The target is the toxin HicA from Alphaproteobacteria, whose residues carry no prefix: MVKPAKLYQQLLASRAGVISFRDFVRLLEAFGFVHDRTIGSHRQYVHPKVPRSLPVQPTGKDAKRYQVRELLDIVEAYGLHIEK

The starting antibody Fv, numbered sequentially along its heavy (H:) and light (L:) chains, is: VH: QVQLQESGPGLVKPSQTLSLTCSFSGFSLSDDTLEVGWIRQPSGKGLEWLAHIDSDDIKHYNPSLKSRLTISKDTSKNQVSLKITSVTAADTAVYFCARTSIRLQAIDSWGQGTLVTVSS VL: DIQMTQSTSSLSASVGDRVTITCRASQSIRNYINWYQQKPGKAVKLLIYWNTRLHSGVPSRFSGSGSGTDYTLTISSLQQEDFATYFCQQVYSDPLTFGQGTKLEIK

Structure prediction before any mutation:
């Protein structure tokens, strides 16, 4: 499995790349997001520095592209970093 | 400009299937940040969520009504449809088409509603 | 299921008044609440999402507040066009549920 820091660098280099739902969740958790609840098919992930939950839903086996983009934007906006 | 408009039969006899169509403009369900669905309001009563559908054809139904509901979409026509089987007088209501923003977790656009009456 | 209760079904006020409309959840919904305005013959309108966020185009006299189980919608200076029924909605847990509504009547 690709380490979260490498996953993050790969996404920064290619914003059009497809990422598996599993790898996207690993990246979320590496940034410190925690699964809080599920509404319908959307898992809601929360982070102490982020004022709203992030909805996360697979498209088949892959993460939705807008959700990946939203994570990258939130990481930049709130100064998040991969923990340990 | 975002608009949603409901089309329905007006009157349906008990035990028949109620069919509703929502035609919308100003957005597309190819946008994977959006869902379109249905809410109803019986006369003088509160609102009841029925179902919604997203760009990936993922459907989400109110569990109390799930066995009677079918939601579907036609993305190229900007339409979402709802069928309710085996209707009774309890299904008499104003039916609203509604757009949900997944990011806001809120219904950010509503149609004006269409009255459906179930009567013998 | 989370029940949303608007204990006041009808409320009378005058233009210029500060009006509060309350909504109570049967369990904590952690600010995942929306407010809507319904007028006869018009489409329902989103006012407030995520408890305190004003939707685009909504006048700033509307605001939301509260936490846990107790939430309020406030109109700081009531206008003639604010005559309507107001609904809260929880979006914390399925099934998504609405309050019964509070009808605001202008004296």
């Amino acid at each position: 499995m690709v380490k979260p820091a490498k996953l993050y660098q790969q996404l920064l280099a290619s914003r059009a790349g497809v990422i598996s739902f599993r790898d996207f969740v690993r990246l979320l958790e590496a940034f410190g997001f925690v699964h809080d609840r599920t509404i319908g098919s959307h898992r809601q992930y929360v982070h102490p520095k982020v004022p709203r939950s992030l909805p996360v839903q697979p498209t088949g086996k892959d993460a939705k592209r807008y959700q990946v983009r939203e994570l990258l934007d939130i990481v930049e906006a709130y100064g998040l970093h991969i923990e340990k | 400009q975002v608009q949603l408009q409901e089309s329905g039969p007006g009157l349906v006899k008990p035990s028949q299937t109620l069919s509703l169509t929502c035609s919308f403009s100003g957005f597309s369900l190819s946008d994977d940040t959006l869902e379109v669905g249905w809410i109803r309001q019986p006369s003088g009563k509160g609102l009841e969520w029925l179902a919604h559908i997203d760009s990936d054809d993922i459907k989400h139904y109110n569990p109390s009504l799930k066995s009677r509901l079918t939601i579907s979409k036609d993305t190229s026509k900007n339409q979402v449809s709802l069928k309710i089987t085996s209707v009774t007088a309890a299904d008499t209501a104003v039916y609203f088409c509604a757009r949900t923003s997944i990011r806001l977790q809120a219904i950010d656009s509503w149609g004006q509603g269409t009255l459906v009456t179930v009567s013998s | 299921d989370i029940q949303m209760t608007q204990s006041t079904s009808s409320l009378s006020a005058s233009v210029g008044d500060r009006v509060t409309i309350t909504c109570r959840a049967s369990q904590s919904i952690r600010n995942y609440i929306n407010w809507y305005q319904q007028k006869p013959g018009k489409a329902v309108k989103l006012l407030i999402y995520w408890n305190t966020r004003l939707h685009s185009g909504v006048p700033s006299r509307f605001s939301g507040s509260g936490s846990g189980t107790d939430y309020t919608l406030t109109i700081s200076s009531l206008q003639q066009e604010d005559f309507a029924t107001y609904f809260c909605q929880q979006v914390y847990s399925d099934p998504l549920t609405f309050g019964q509504g509070t009808k605001l009547e202008i004296k």

All structures and binding effects here are computed predictions rather than measurements.

## Mutant 1

L:W50→V + L:L96→D is predicted to be severely damaging. In the starting design, our baseline, L:W50 in CDR-L2 rests against R52, while L:L96 in CDR-L3 only grazes I39. The mutant cannot be placed reliably on HicA, so there are no new contacts to inspect. Valine may be too short to reach R52, and aspartate may put an unpaired charge near hydrophobic I39.

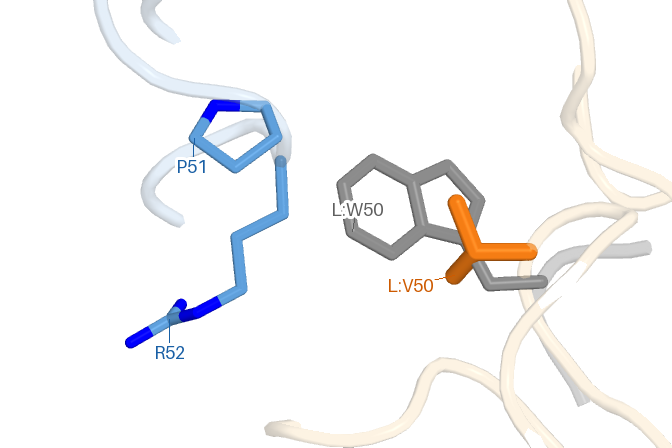
L:W50→V beside target P51 and R52, with the old side chain in gray, the new one in orange and target residues in blue. Only one of the repeated predictions is pictured each time, with dashes for its possible hydrogen bonds; the discussion ignores those that don't recur across predictions.

## Mutant 2

H:D32→V + H:Q105→N ranks far worse than the baseline. H:D32 in CDR-H1 lies against Y66 on a target helix, and H:Q105 in CDR-H3 hydrogen bonds to S53. No dependable complex emerges after the changes. Asparagine keeps the amide but shortens its reach, and valine removes a negative charge near K64, so either could be responsible.

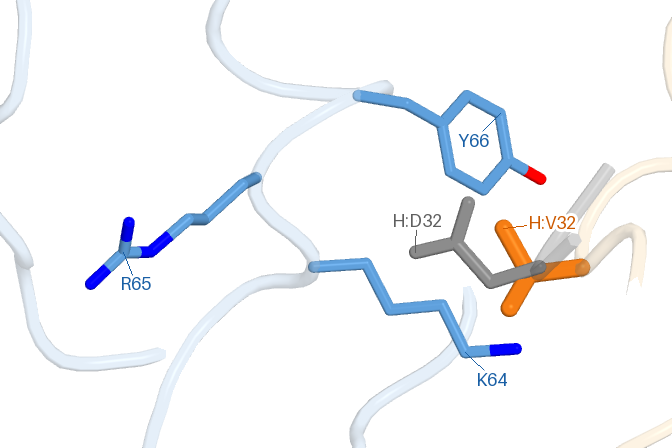
H:D32→V with target K64, R65 and Y66.

## Mutant 3

With L:R30→K + L:Y32→W, the design ranks much worse. These CDR-L1 residues meet a target strand: L:R30 forms a salt bridge with D36, and L:Y32 hydrogen bonds to R37 while touching S53. Both swaps look conservative, yet the binding arrangement becomes uncertain. Lysine offers fewer hydrogen-bonding options than arginine, and tryptophan is bulkier and lacks the hydroxyl, which may upset a close fit.

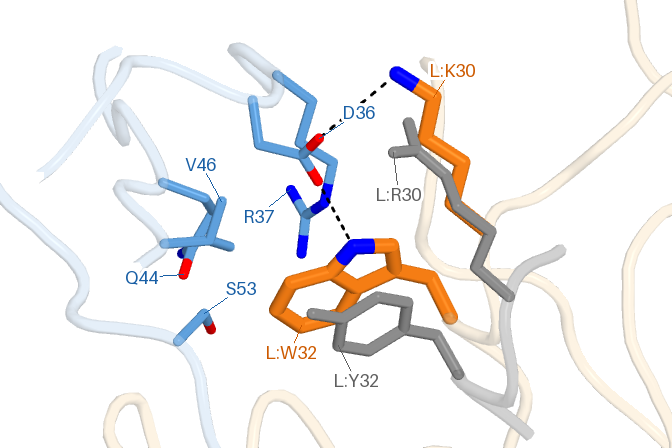
L:R30→K + L:Y32→W among target D36, R37, Q44, V46 and S53.

## Mutant 4

H:T33→F + L:D94→T is predicted to be damaging, so the baseline stands. In CDR-H1, phenylalanine contacts Y66 just as threonine does, gaining no new partner. In CDR-L3, L:T94 still touches I39 but loses the aspartate's hydrogen bond to the G40 backbone. That loss is a plausible cause, although the bulk of H:F33 could also contribute.

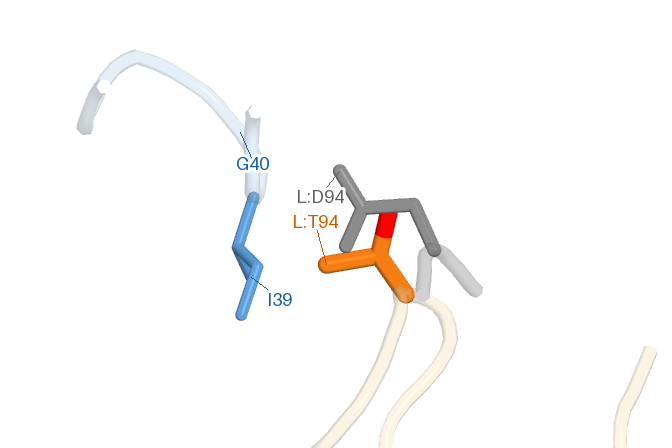
L:D94→T next to target I39 and G40.

## Mutant 5

H:D32→E + L:R53→Q ranks better and becomes the baseline. H:E32 keeps the Y66 contact and, being one carbon longer, also reaches K64, a suitable neighbor for an acid. Neither arginine nor glutamine at L:53 in CDR-L2 makes a lasting contact, but shedding a positive charge could help against this basic surface. The pair comes out ahead despite losing the hydrogen bond from H:Q105 to S53.

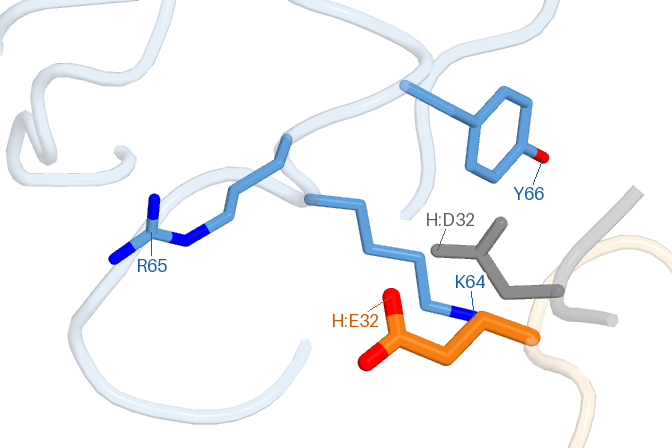
H:D32→E alongside target K64, R65 and Y66.

## Mutant 6

L:Y32→W + L:Y92→W ranks worse and is dropped. L:W92 in CDR-L3 preserves the tyrosine's packing and backbone hydrogen bond with R37. L:W32 also stays against R37, but trades packing and hydrogen bonds at S53 for contact with R52. Elsewhere, H:H60 loses touch with I39. The missing polar contacts suggest L:32 is the more sensitive site, though the mutations are not separated.

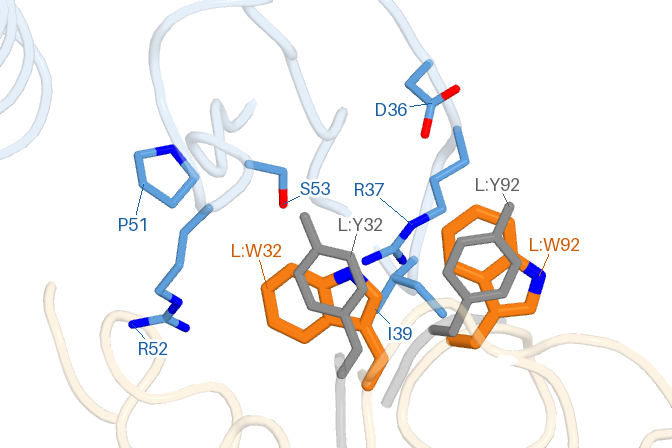
L:Y32→W + L:Y92→W with target residues including R37, R52 and S53.

## Mutant 7

H:H60→F + L:V91→R is predicted to be advantageous, and both mutations carry forward. In CDR-H2, histidine touches I39 and G40 and hydrogen bonds to the G40 backbone. Phenylalanine gives up that bond and lies over G40 and S41, while nearby H:I58 gains contact with S41. Glycine leaves the loop backbone exposed, which may suit a flat ring. In CDR-L3, L:R91 settles against I39, which valine only brushes, so the gain could come from either chain.

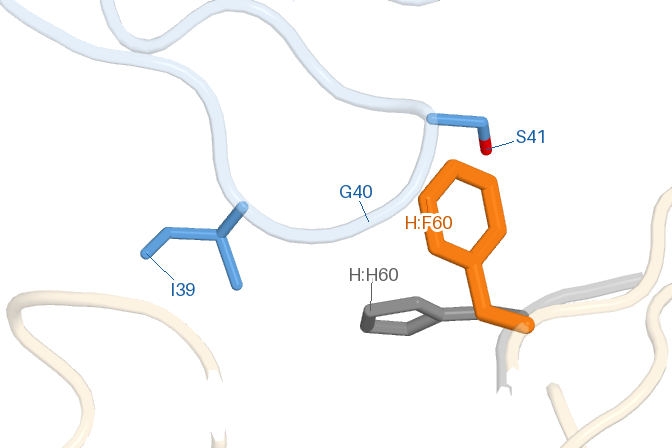
H:H60→F at the target's I39, G40 and S41.

## Mutant 8

A much worse ranking follows H:E32→Y + L:Y32→S. In the baseline, H:E32 meets K64 and Y66, while L:Y32 lies against R37 and S53 and hydrogen bonds to the S53 backbone. The mutant yields no trustworthy placement. Serine probably leaves a gap where the light-chain ring sits, and the heavy-chain tyrosine removes the acid beside K64.

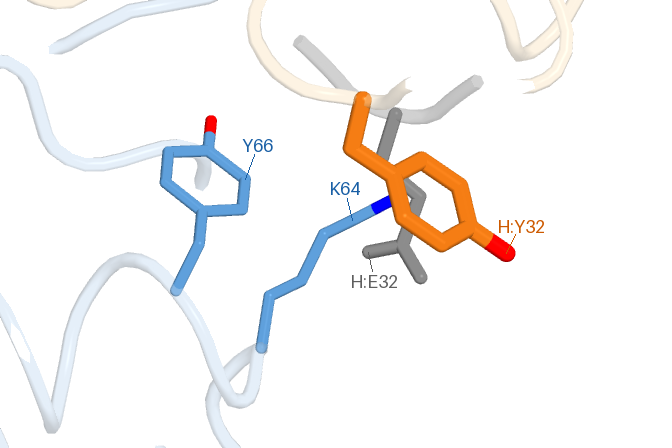
H:E32→Y near target K64 and Y66.

## Mutant 9

H:T33→N + L:R30→I is predicted to be strongly damaging. H:N33 retains the Y66 contact, but isoleucine cannot replace the salt bridge from L:R30 to D36 and finds no stable partner. The hydrogen bond from H:D54 to Q57 also goes, along with the H:I58 contact with S41 and the L:D94 contact with I39. New contacts with D36, Q44 and P51 do not compensate. The salt bridge is probably worth having even though it puts L:R30 near positively charged R37.

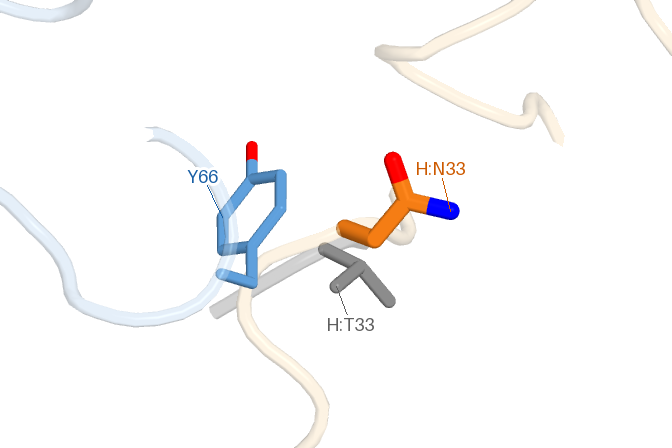
H:T33→N beside target Y66.

## Mutant 10

L:W50→Q + L:Y92→F is predicted to be tolerated, ranking about level, and the baseline is kept. L:F92 holds the same packing and backbone hydrogen bond with R37, so the hydroxyl appears dispensable. L:Q50 only skims R52, whereas tryptophan covers P51, R52 and S53. Elsewhere, L:R91 exchanges its I39 contact for a backbone hydrogen bond to R37, and H:I58 leaves S41. The contacts do not readily explain why the lost packing costs so little.

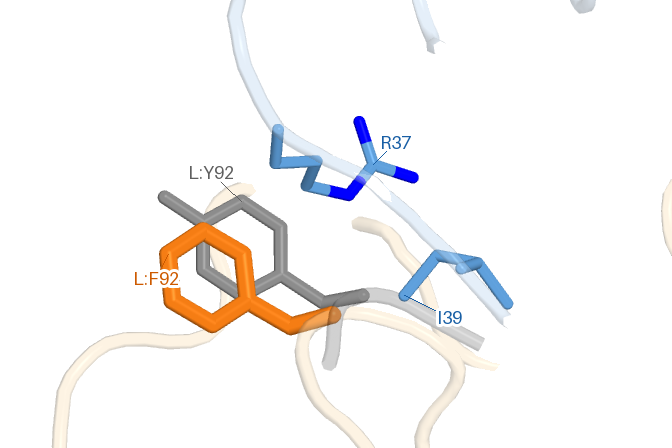
L:Y92→F with target R37 and I39.

## Mutant 11

H:I58→T + H:R103→W ranks far worse. In CDR-H3, H:R103 lies against Y66 and forms a salt bridge with E70 on the target helix. Tryptophan touches P55, Y66 and E70 and makes a backbone hydrogen bond to R52, but it cannot pair with the charge. In CDR-H2, threonine reduces the isoleucine's packing on S41 to a glancing contact. Extra neighbors apparently do not repay the lost salt bridge, the looser loop contact, or both.

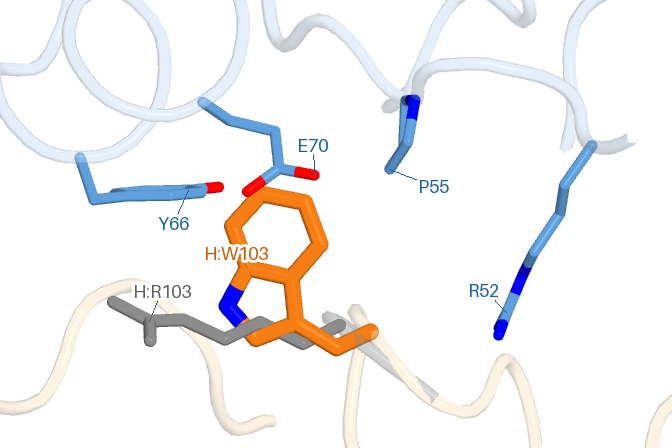
H:R103→W amid target R52, P55, Y66 and E70.

## Mutant 12

With H:T33→S + L:P95→S, the design ranks better and takes over as the baseline. H:S33 keeps the Y66 contact, and L:95 in CDR-L3 has no persistent target contact before or after. The differences lie elsewhere: H:Q105 gains Q44, and L:Y32 touches and hydrogen bonds to D36. Meanwhile, H:D54 loses its bond to Q57, and L:R91 and L:D94 release I39. Removing a methyl group and a rigid proline may let the loops settle differently, though that explanation is indirect.

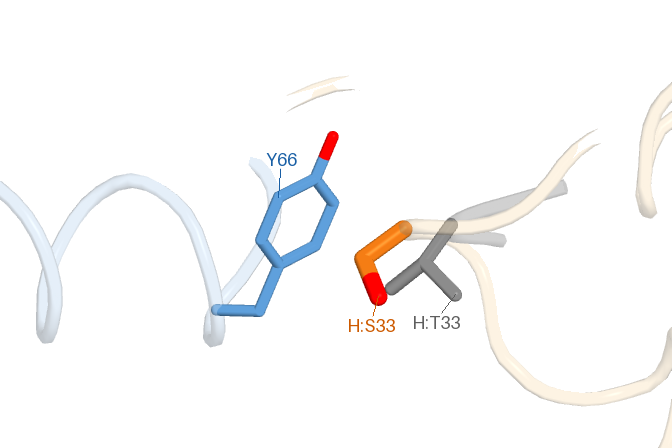
H:T33→S next to target Y66.

## Mutant 13

L:W50→F + L:Q53→M leaves the ranking essentially unchanged and is not carried forward. Phenylalanine still covers P51, R52 and S53, but lacks the tryptophan's V46 contact and its hydrogen bond to the P51 backbone. L:Q53 now touches P51 in the baseline, and methionine does likewise. This target loop seems to accept several kinds of side chain.

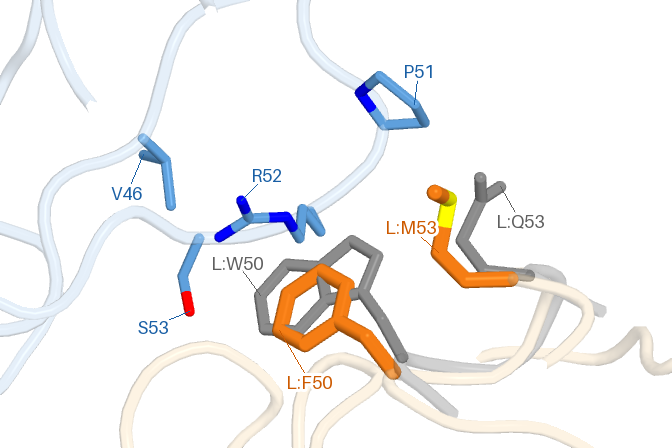
L:W50→F + L:Q53→M facing target V46, P51, R52 and S53.

## Mutant 14

H:E32→D + H:S33→T, which restores two starting residues, is predicted to be highly damaging. Both positions still touch Y66, but the shorter aspartate no longer reaches K64. Because the light chain is unchanged, the result shows that this CDR-H1 pair matters in the current baseline. It does not separate glutamate's reach from serine's smaller size.

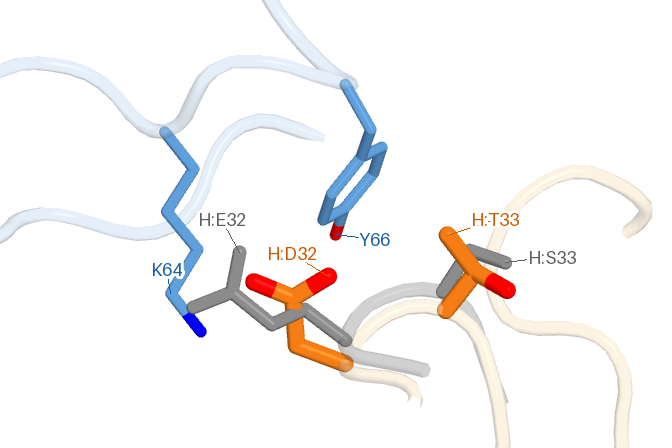
H:E32→D + H:S33→T with target K64 and Y66.

## Mutant 15

Combining L:Y32→G + L:Y92→R gives a far worse ranking. In the baseline, L:Y32 hydrogen bonds to D36 and nestles among R37, I39 and Q44, while L:Y92 holds R37 through packing and hydrogen bonds. Without them, no convincing complex is predicted. Glycine likely leaves a hole, and arginine may repel R37.

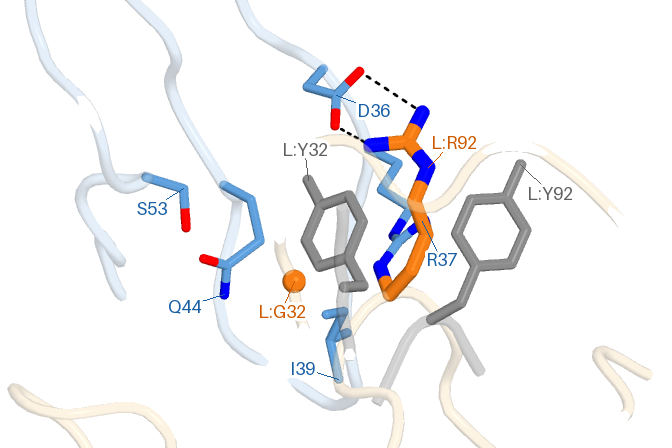
L:Y32→G + L:Y92→R among target D36, R37, I39, Q44 and S53.

## What the predictions favor

The best design is mutant 12, which ranks far better than the start. It carries H:D32→E + H:T33→S + H:H60→F + L:R53→Q + L:V91→R + L:P95→S.

Its sequence is: VH: QVQLQESGPGLVKPSQTLSLTCSFSGFSLSDESLEVGWIRQPSGKGLEWLAHIDSDDIKFYNPSLKSRLTISKDTSKNQVSLKITSVTAADTAVYFCARTSIRLQAIDSWGQGTLVTVSS VL: DIQMTQSTSSLSASVGDRVTITCRASQSIRNYINWYQQKPGKAVKLLIYWNTQLHSGVPSRFSGSGSGTDYTLTISSLQQEDFATYFCQQRYSDSLTFGQGTKLEIK

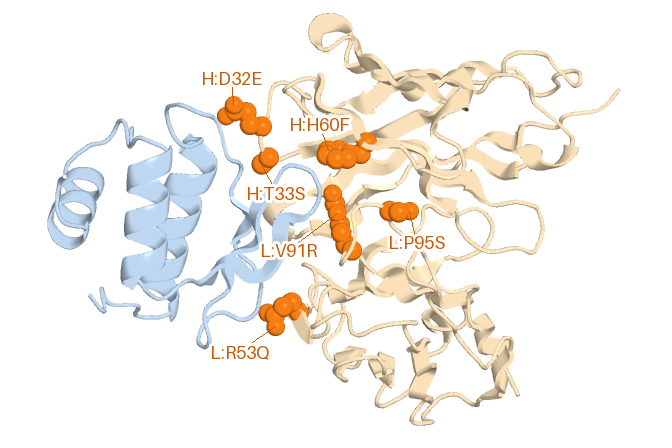
The whole final complex, with HicA in pale blue, the Fv in pale orange and side chains that differ from the start as orange spheres.

Every mutant changes two residues, so preferences at single positions are inferences. Around the target helix, the predictions favor matched charges with enough reach: H:R103 for E70, and H:D56 and H:E32 for K64. A small serine at H:33 is favored beside Y66.

At the D36 to I39 strand, they favor arginine at L:30, tyrosine at L:32 and an aromatic ring at L:92, where phenylalanine also appears acceptable. The adjoining G40 and S41 loop suits hydrophobic H:I58 and H:F60, with L:D94 hydrogen bonding to its backbone. The P51 to S53 loop seems more forgiving: tryptophan, phenylalanine and glutamine at L:50 all appear workable, though the mutant containing valine fares badly.

The predictions argue against giving up the salt bridges to D36 and E70, returning H:32 and H:33 together to aspartate and threonine, or placing valine or tyrosine at H:32. Most consistently, they disfavor replacing L:Y32: every mutant that does so ranks worse, whether the new residue is larger or smaller.